# Editing a nanobody against a NUDIX hydrolase

The target is a NUDIX hydrolase from Halobacteriales.

Target sequence: MSHSIWTPSPSGSTASRQRCRDGFHVRRGVKALVTTSDGSVLLIRERHADGTPFWTLPGGGVQHGESATGALEREVAEELQCTCVPGAARTAFPYVHCSRHRTASVYVVYDCALLTRPRPNGAHGVTAARWASPESLPSGTLPQVRAVVSEHVA

Starting nanobody sequence: DVQLVESGGGLVQPGGSLRLSCAASGRTLSTDTSGWFRQAPGKEREFVVAITSGGRTVDAVSLEGRFTISRDNAKNTVYLQINSLRPEDTAVYYCASFRPEYGLIYDAGVSRVYWGQGTLVTVSS

Structure prediction before any mutation:
Amino acid sequence: MSHSIWTPSPSGSTASRQRCRDGFHVRRGVKALVTTSDGSVLLIRERHADGTPFWTLPGGGVQHGESATGALEREVAEELQCTCVPGAARTAFPYVHCSRHRTASVYVVYDCALLTRPRPNGAHGVTAARWASPESLPSGTLPQVRAVVSEHVA
Amino acid sequence: DVQLVESGGGLVQPGGSLRLSCAASGRTLSTDTSGWFRQAPGKEREFVVAITSGGRTVDAVSLEGRFTISRDNAKNTVYLQINSLRPEDTAVYYCASFRPEYGLIYDAGVSRVYWGQGTLVTVSS
């Protein structure tokens, strides 16, 4: 799997002609870093628009009027049918969406605790959930997620 | 070291109210997320309610708002107010303190969560 890394250029003030001509529409997103005391991390499996499976952190886009931590709570509830408490922001990474013309997201990654047991929600595109060791992440784990896990879990 | 001590459990009538306390030592609760869980006989421990370090509360949806958490930072104590008690609320109630980077709160044996020893609430009809 191959992904272009988008460097965000928009200031966020207005939709000026300069930002439109710089190419990518940038979305804000959130991702949950859920780790166990033995060093495993929670990954979910989703599919690209062409059906290709990939592994990523739980999370997604921030909706209008929604706080970052509120978005994370909603995404975890939708994707994993469980209740969580977001913690501190740890890092961020960009991601270029194969399914969206000229769209990239910047995902802020938060520590996250689960209050109830996670269950993958196929109705929301999550086909599996797995606890994975940083040293042996599943095939098809997004490169950006591999980097986050390597730097902040192991 | 770190100790969480629950108190306030006992025998109550259906429809009554009860306030549980969880006093902490060796750890400052104001920088933690604190929560209440319960375990009825023969069942897994289940989430009831939590309060974040910033003061926002998170409730279990199925409990219909009958459970209210609060924190007194000066006393380093977390409370659980239980209203309109029902026989199915009979359980051992556990206080928990944790930071979100410790991941798995729902599994008492796996995570780095500080737990109290529990206080029994019995609702008899």

Every structure here is computed rather than measured, so read each effect on binding as a prediction.

## Round 1: Y106L

Problem: Binder Y106, in CDR3, lies against target L114 through P118 and makes a backbone hydrogen bond with L114. Would Y106L likely compromise the binder's hold?

Solution: Unlikely; the hold is predicted to tighten, and Y106L enters the baseline. Leucine trades those contacts for a backbone hydrogen bond to target R117, while binder L104 leaves target T36. The contacts do not readily explain the gain.

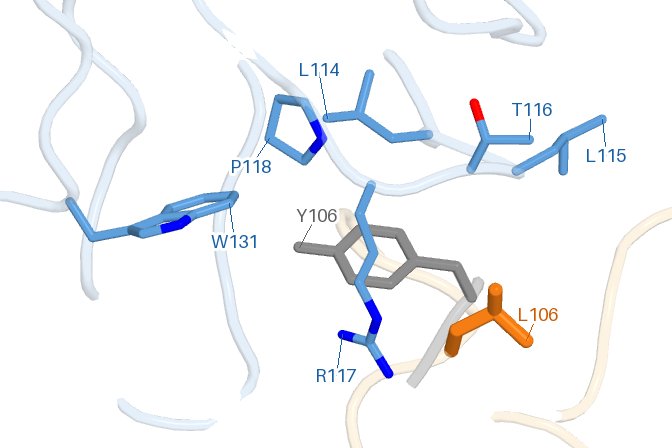
Y106L beside target L114 through P118 and W131, with the old side chain gray, the new one orange and target residues blue. These views use one predicted model apiece and draw its polar contacts as dashes; only those that persist from model to model count as bonds in the text.

## Round 2: P100Y

Problem: Binder P100, in CDR3, rests on target V85, P86 and G87, and its backbone hydrogen-bonds with that of target A113. Estimate whether P100Y improves, impairs or maintains binding.

Solution: It likely impairs binding, so the baseline stands. Tyrosine keeps the packing and binder V110 gains contact with target T36, but the A113 bond disappears. Proline's rigid ring may hold the backbone in position for that bond.

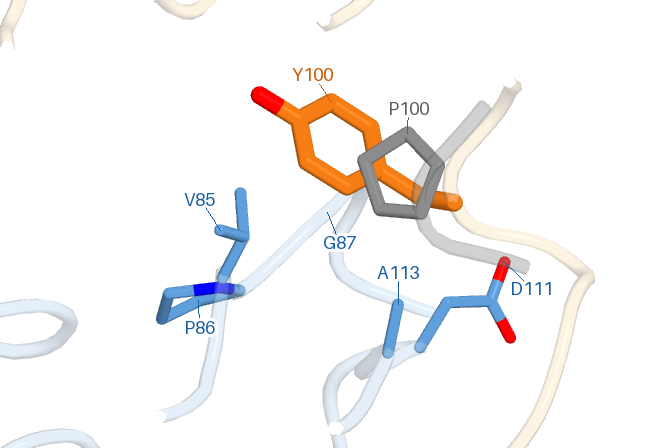
P100Y with target V85, P86, G87, D111 and A113.

## Round 3: T33I and R56H

Problem: Binder T33, in CDR1, touches target V85, and binder R56, in CDR2, forms a salt bridge with target E73. Is the variant with T33I and R56H worse at binding than the baseline?

Solution: No, it is predicted to be about equivalent, and neither edit is kept. Isoleucine still touches V85, and histidine hydrogen-bonds to E73. Keeping both partners engaged may suffice, though the edits could also offset each other.

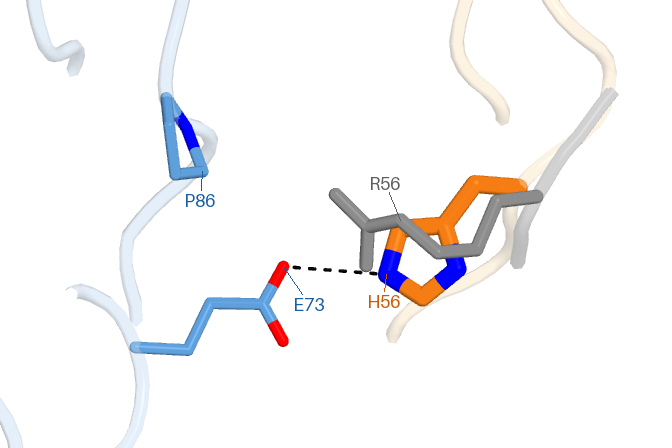
R56H with target E73 and P86.

## Round 4: P100S and G103R

Problem: In CDR3, binder P100 sits on target V85 through G87 and bonds with A113, while binder G103 makes backbone hydrogen bonds with target T35 and L114. Are P100S and G103R tolerated without loss of affinity?

Solution: No, predicted affinity falls sharply, and both are dropped. No reliable bound arrangement emerges, so there are no new contacts to read. Serine may loosen the loop, or arginine may crowd it; the pair does not tell us which.

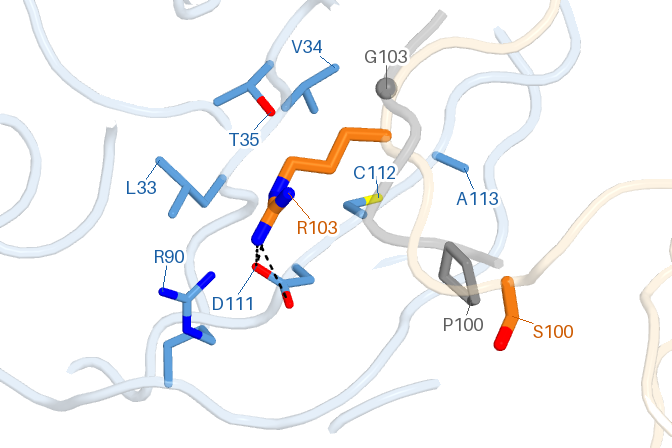
P100S and G103R near target L33 through T35, R90 and D111 through A113.

## Round 5: P100D

Problem: Take binder P100 alone, with its packing on target V85 through G87 and its bond to A113. Does P100D hurt binding?

Solution: Yes, it is predicted to hurt badly, and proline stays. The variant cannot be placed on the target with confidence. Aspartate removes the ring and would bring a charge to a largely nonpolar patch, and either could be costly.

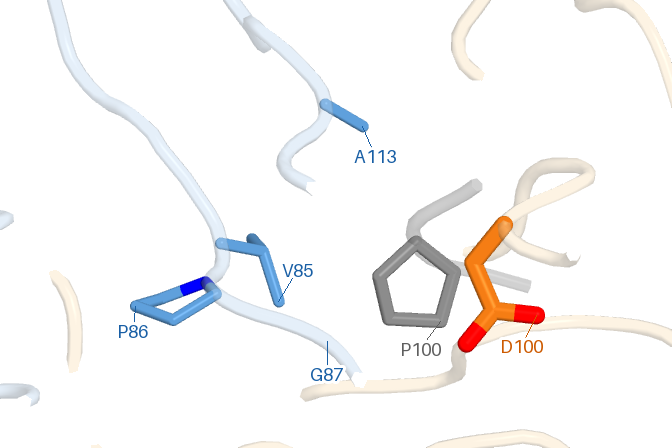
P100D with target V85, P86, G87 and A113.

## Round 6: G103A and R112E

Problem: Binder G103 bonds with the backbone of target T35 and L114, while binder R112, also in CDR3, only grazes target S37. Would G103A with R112E likely compromise the hold?

Solution: Yes, the expected hold is far weaker, and neither edit is kept. The modelled complex is too uncertain to inspect. An added methyl group may crowd the paired backbones, but the charge reversal could equally be responsible.

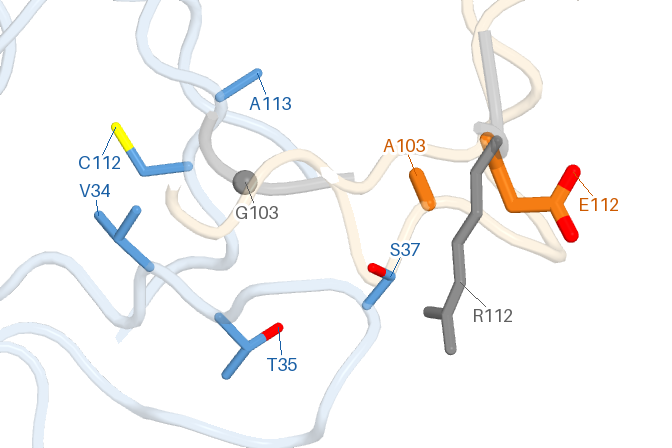
G103A and R112E laid onto the earlier design's pose, with target V34, T35, S37, C112 and A113.

## Round 7: P100L and I105V

Problem: Binder P100 covers target V85 through G87 and bonds with A113. Binder I105, in CDR3, touches target A113 and pairs backbones with L114. Estimate whether P100L with I105V improves, impairs or maintains binding.

Solution: The pair likely impairs binding and is set aside. Leucine loses P86 and the A113 bond; valine keeps the L114 bond but leaves A113. Binder E101 also leaves target D111. New contacts from binder Y102 and V110 around target T36 and S37 apparently fail to compensate.

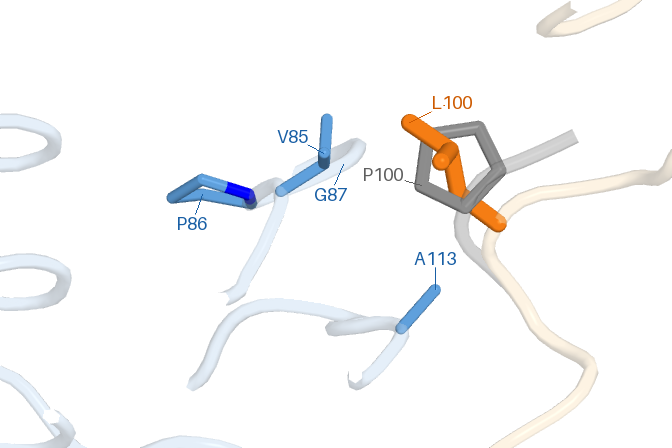
P100L with target V85, P86, G87 and A113.

## Round 8: R56Q and G103P

Problem: Binder R56 pairs its charge with target E73, and binder G103 bonds with target T35 and L114. Does a variant with R56Q and G103P bind worse than the baseline?

Solution: Yes, it is predicted to be far worse, and the baseline stands. No trustworthy binding geometry appears. Glutamine cannot form a salt bridge, and proline restricts the backbone and lacks its amide hydrogen, so either edit could contribute.

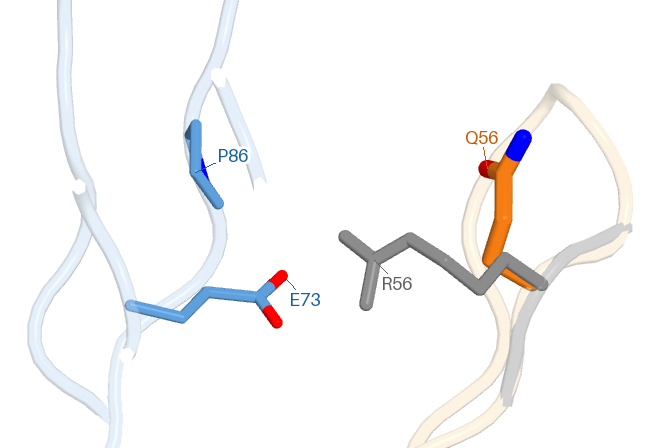
R56Q laid onto the earlier design's pose, with target E73 and P86.

## Round 9: F98L

Problem: Binder F98, in CDR3, leans on target L115. Is F98L tolerated without loss of affinity?

Solution: No, the computed loss is large, so phenylalanine remains. The variant finds no convincing position on the target. Leucine is also hydrophobic, which suggests that the ring's size and shape matter, either against L115 or in supporting the loop.

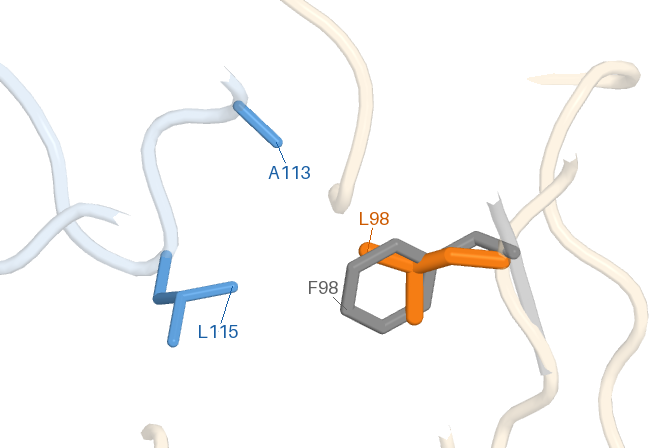
F98L laid onto the earlier design's pose, with target A113 and L115.

## Round 10: R112L

Problem: Binder R112 makes only glancing contact with target S37. Does R112L hurt binding?

Solution: Yes, predicted binding suffers greatly, and arginine stays. The binder's placement becomes uncertain, which so faint a contact does not explain. This also cautions us against blaming G103A alone in round 6, where R112 changes too.

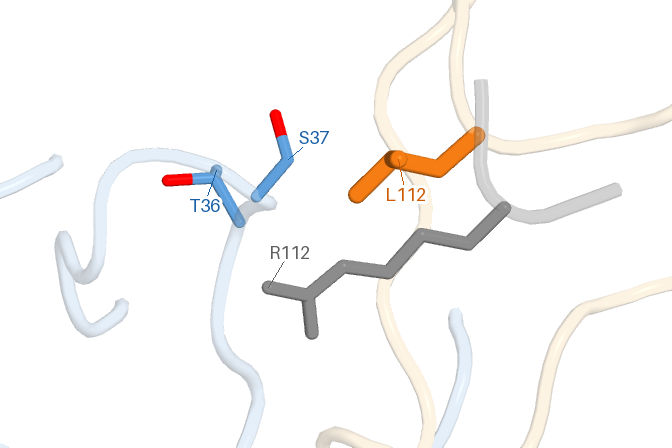
R112L with target T36 and S37.

## Round 11: L104Y

Problem: Binder L104, in CDR3, rests against target W131. Would L104Y likely compromise the hold?

Solution: Unlikely; the modelled hold tightens, and L104Y joins the baseline. Tyrosine keeps W131, reaches target R117 and P118, and takes over the backbone bond with target T35 from binder G103. Binder F98 gains target A113, and binder D107 engages target T36 and S37. The broad aromatic ring probably fills this surface better and helps seat the loop.

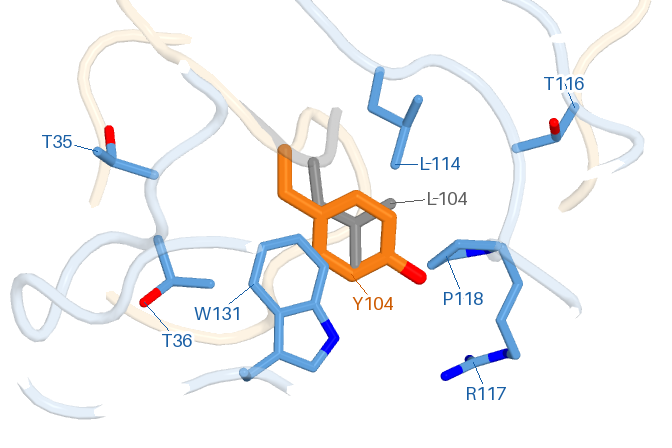
L104Y with target T35, T36, L114, T116 through P118 and W131.

## Round 12: F98W and I105V

Problem: Binder F98 and I105 now both press against target A113 and L115, and I105 bonds with target L114. Estimate whether F98W with I105V improves, impairs or maintains binding.

Solution: The prediction is severe impairment, and both are dropped. Each new residue keeps L115 but loses A113, although the L114 bond survives. Binder P100 also loses target P86, G87 and A113. Reshaping this hydrophobic cluster may displace the loop, but we cannot divide the blame.

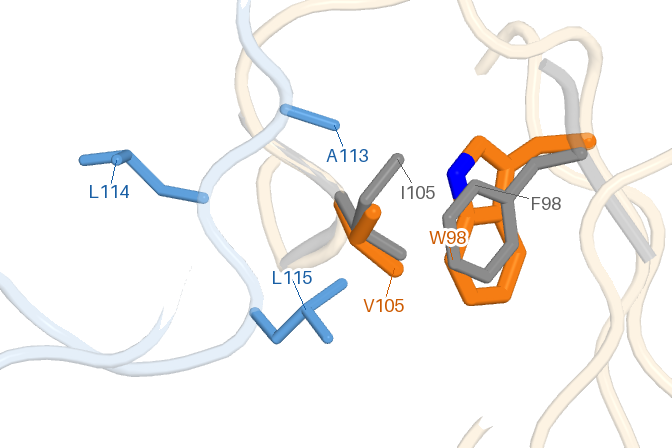
F98W and I105V with target A113, L114 and L115.

## Round 13: T52S and L106Q

Problem: Binder T52, in CDR2, just brushes target V85, and binder L106 now only skims target L115 through R117. Is the variant with T52S and L106Q a worse binder than the baseline?

Solution: Yes, it is computed to be far worse and is discarded. Serine still brushes V85, while glutamine skims only L115. Binder T33 gains target V85, but binder I105 loses target A113 and binder D107 loses target T36. The cost may therefore lie in disturbed neighbours.

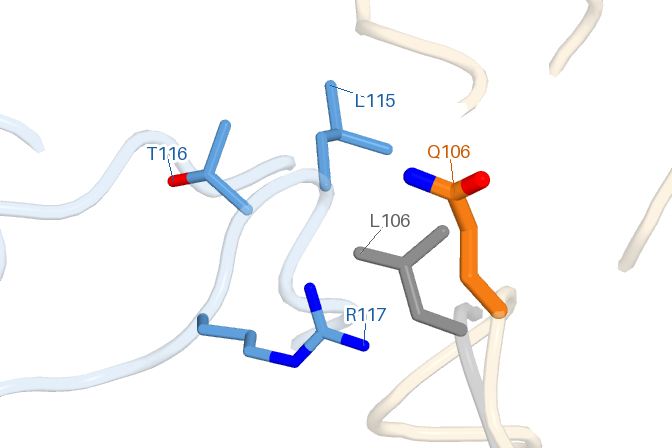
L106Q with target L115, T116 and R117.

## Round 14: T52I and P100G

Problem: Binder T52 scarcely reaches target V85, while binder P100 lies on target P86 and G87 and bonds with A113. Are T52I and P100G tolerated without loss of affinity?

Solution: No, expected affinity drops steeply, and the baseline stands. Isoleucine settles against V85, but glycine makes no lasting contact. Binder Y102 and G103 gain contacts around target D111 and C112, while binder E101 and D107 lose packing. A more flexible loop would fit the other proline replacements, though P100G is not tested alone.

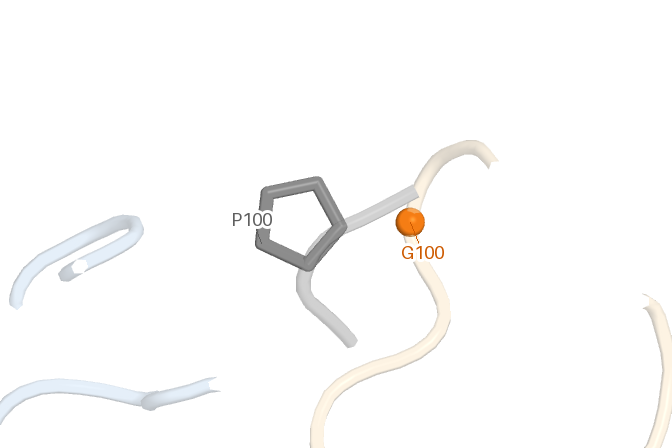
P100G with the old binder laid onto the new pose and no target residue close enough to draw.

## Round 15: G103D and Y104S

Problem: Binder G103 bonds with target L114. Binder Y104 bonds with target T35 and covers R117, P118 and W131. Do G103D and Y104S hurt binding?

Solution: Yes, the predicted damage is large, and neither is kept. No dependable complex results. Serine is probably too small to replace the ring's packing, and aspartate may not fit where glycine does.

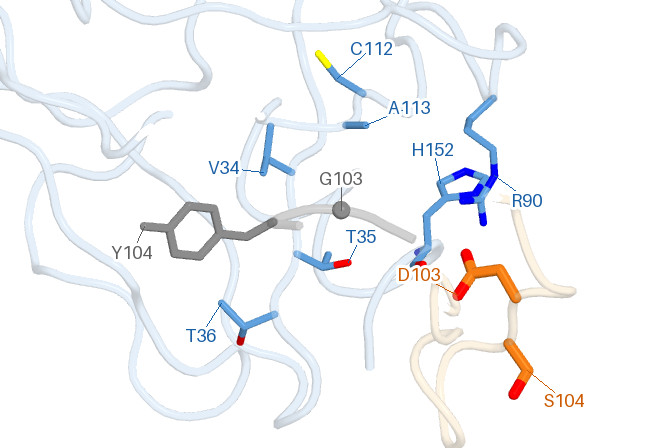
G103D and Y104S laid onto the earlier design's pose, with target V34 through T36, R90, C112, A113 and H152.

## Round 16: T28S and V58Y

Problem: Binder T28, in CDR1, has no consistent target contact, and binder V58, in CDR2, lightly touches target T83 and V85. Would T28S with V58Y likely compromise the hold?

Solution: Unlikely; the hold is expected to tighten, and both join the baseline. Tyrosine lies against target E73, T83 and V85 and hydrogen-bonds to E73. Binder L106 and framework residues E44 and R45 also engage target R117. Binder S28 still has no regular partner, so V58Y is the likelier cause, though it is not isolated here.

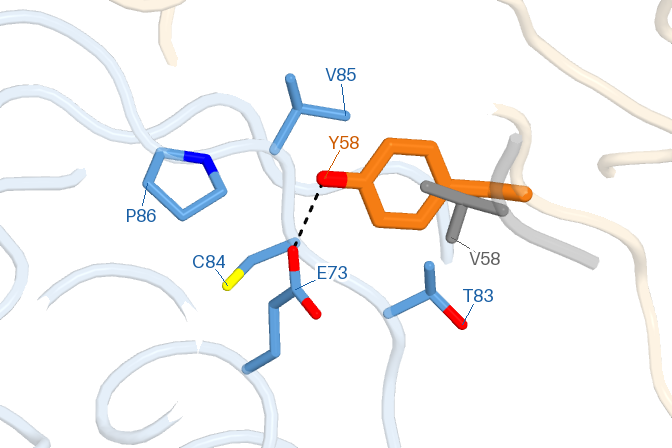
V58Y with target E73 and T83 through P86.

## Round 17: Y58F

Problem: Binder Y58 contacts target E73, T83 and V85, with a hydrogen bond to E73. Estimate whether Y58F improves, impairs or maintains binding.

Solution: It is predicted to impair binding greatly, so tyrosine stays. Phenylalanine still touches E73 and V85 but loses the hydrogen bond and T83. The binder's framework leaves target R117, and binder L106 leaves target T116. Only a hydroxyl is removed, suggesting that its bond helps orient the whole binder.

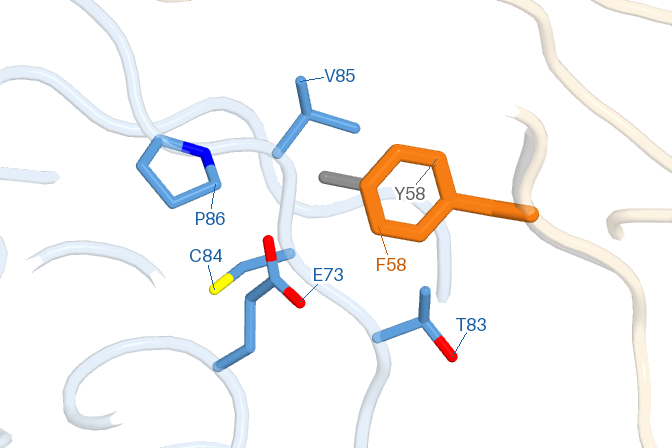
Y58F with target E73 and T83 through P86.

## Round 18: Y58W

Problem: Binder Y58 offers target T83 and V85 a ring, and target E73 a hydrogen bond. Is the Y58W variant worse at binding than the baseline?

Solution: Yes, it is predicted to be far worse, and tyrosine remains. No credible docking emerges. Tryptophan can donate a hydrogen bond, but its larger ring and differently placed donor probably cannot reproduce tyrosine's fit.

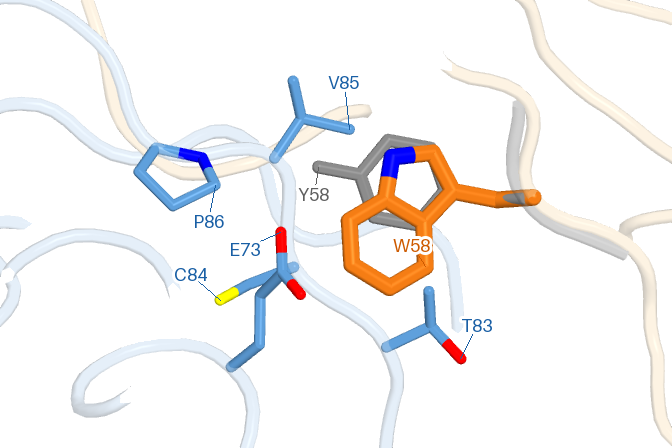
Y58W laid onto the earlier design's pose, with target E73 and T83 through P86.

## What this target wants from a binder

The best design carries T28S, V58Y, L104Y and Y106L. It is predicted to bind far better than the start, and its interface is modelled with confidence.

Final sequence: DVQLVESGGGLVQPGGSLRLSCAASGRSLSTDTSGWFRQAPGKEREFVVAITSGGRTYDAVSLEGRFTISRDNAKNTVYLQINSLRPEDTAVYYCASFRPEYGYILDAGVSRVYWGQGTLVTVSS

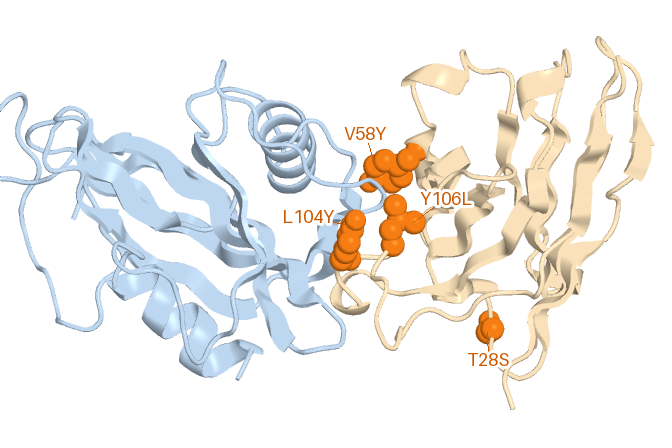
The whole final complex, with the target pale blue, the binder pale orange and side chains that differ from the start as orange spheres.

The predictions favor a CDR3 that hydrogen-bonds along the backbone of target T35, A113 and L114. On the binder, this goes with a rigid proline at 100, a broad tyrosine at 104 facing target P118 and W131, and hydrophobic F98 and I105 over target A113 and L115. Leucine is preferred to tyrosine at binder position 106. Binder G103 and I105 look worth keeping, although their replacements always come with another edit.

Outside CDR3, the predictions favor tyrosine at binder position 58, supplying both a ring for target V85 and a hydroxyl for target E73. Binder R56 adds a salt bridge to E73, though a hydrogen bond may serve. In the binder's framework, F47 covers target L115 and T116, and acidic E44 pairs with target R117.

They disfavor replacing binder P100, resizing F98, or exchanging Y58 for phenylalanine or tryptophan. They also warn against treating a faint contact as permission to edit: binder R112 hardly meets the target when it is changed to leucine, yet the predicted loss is large.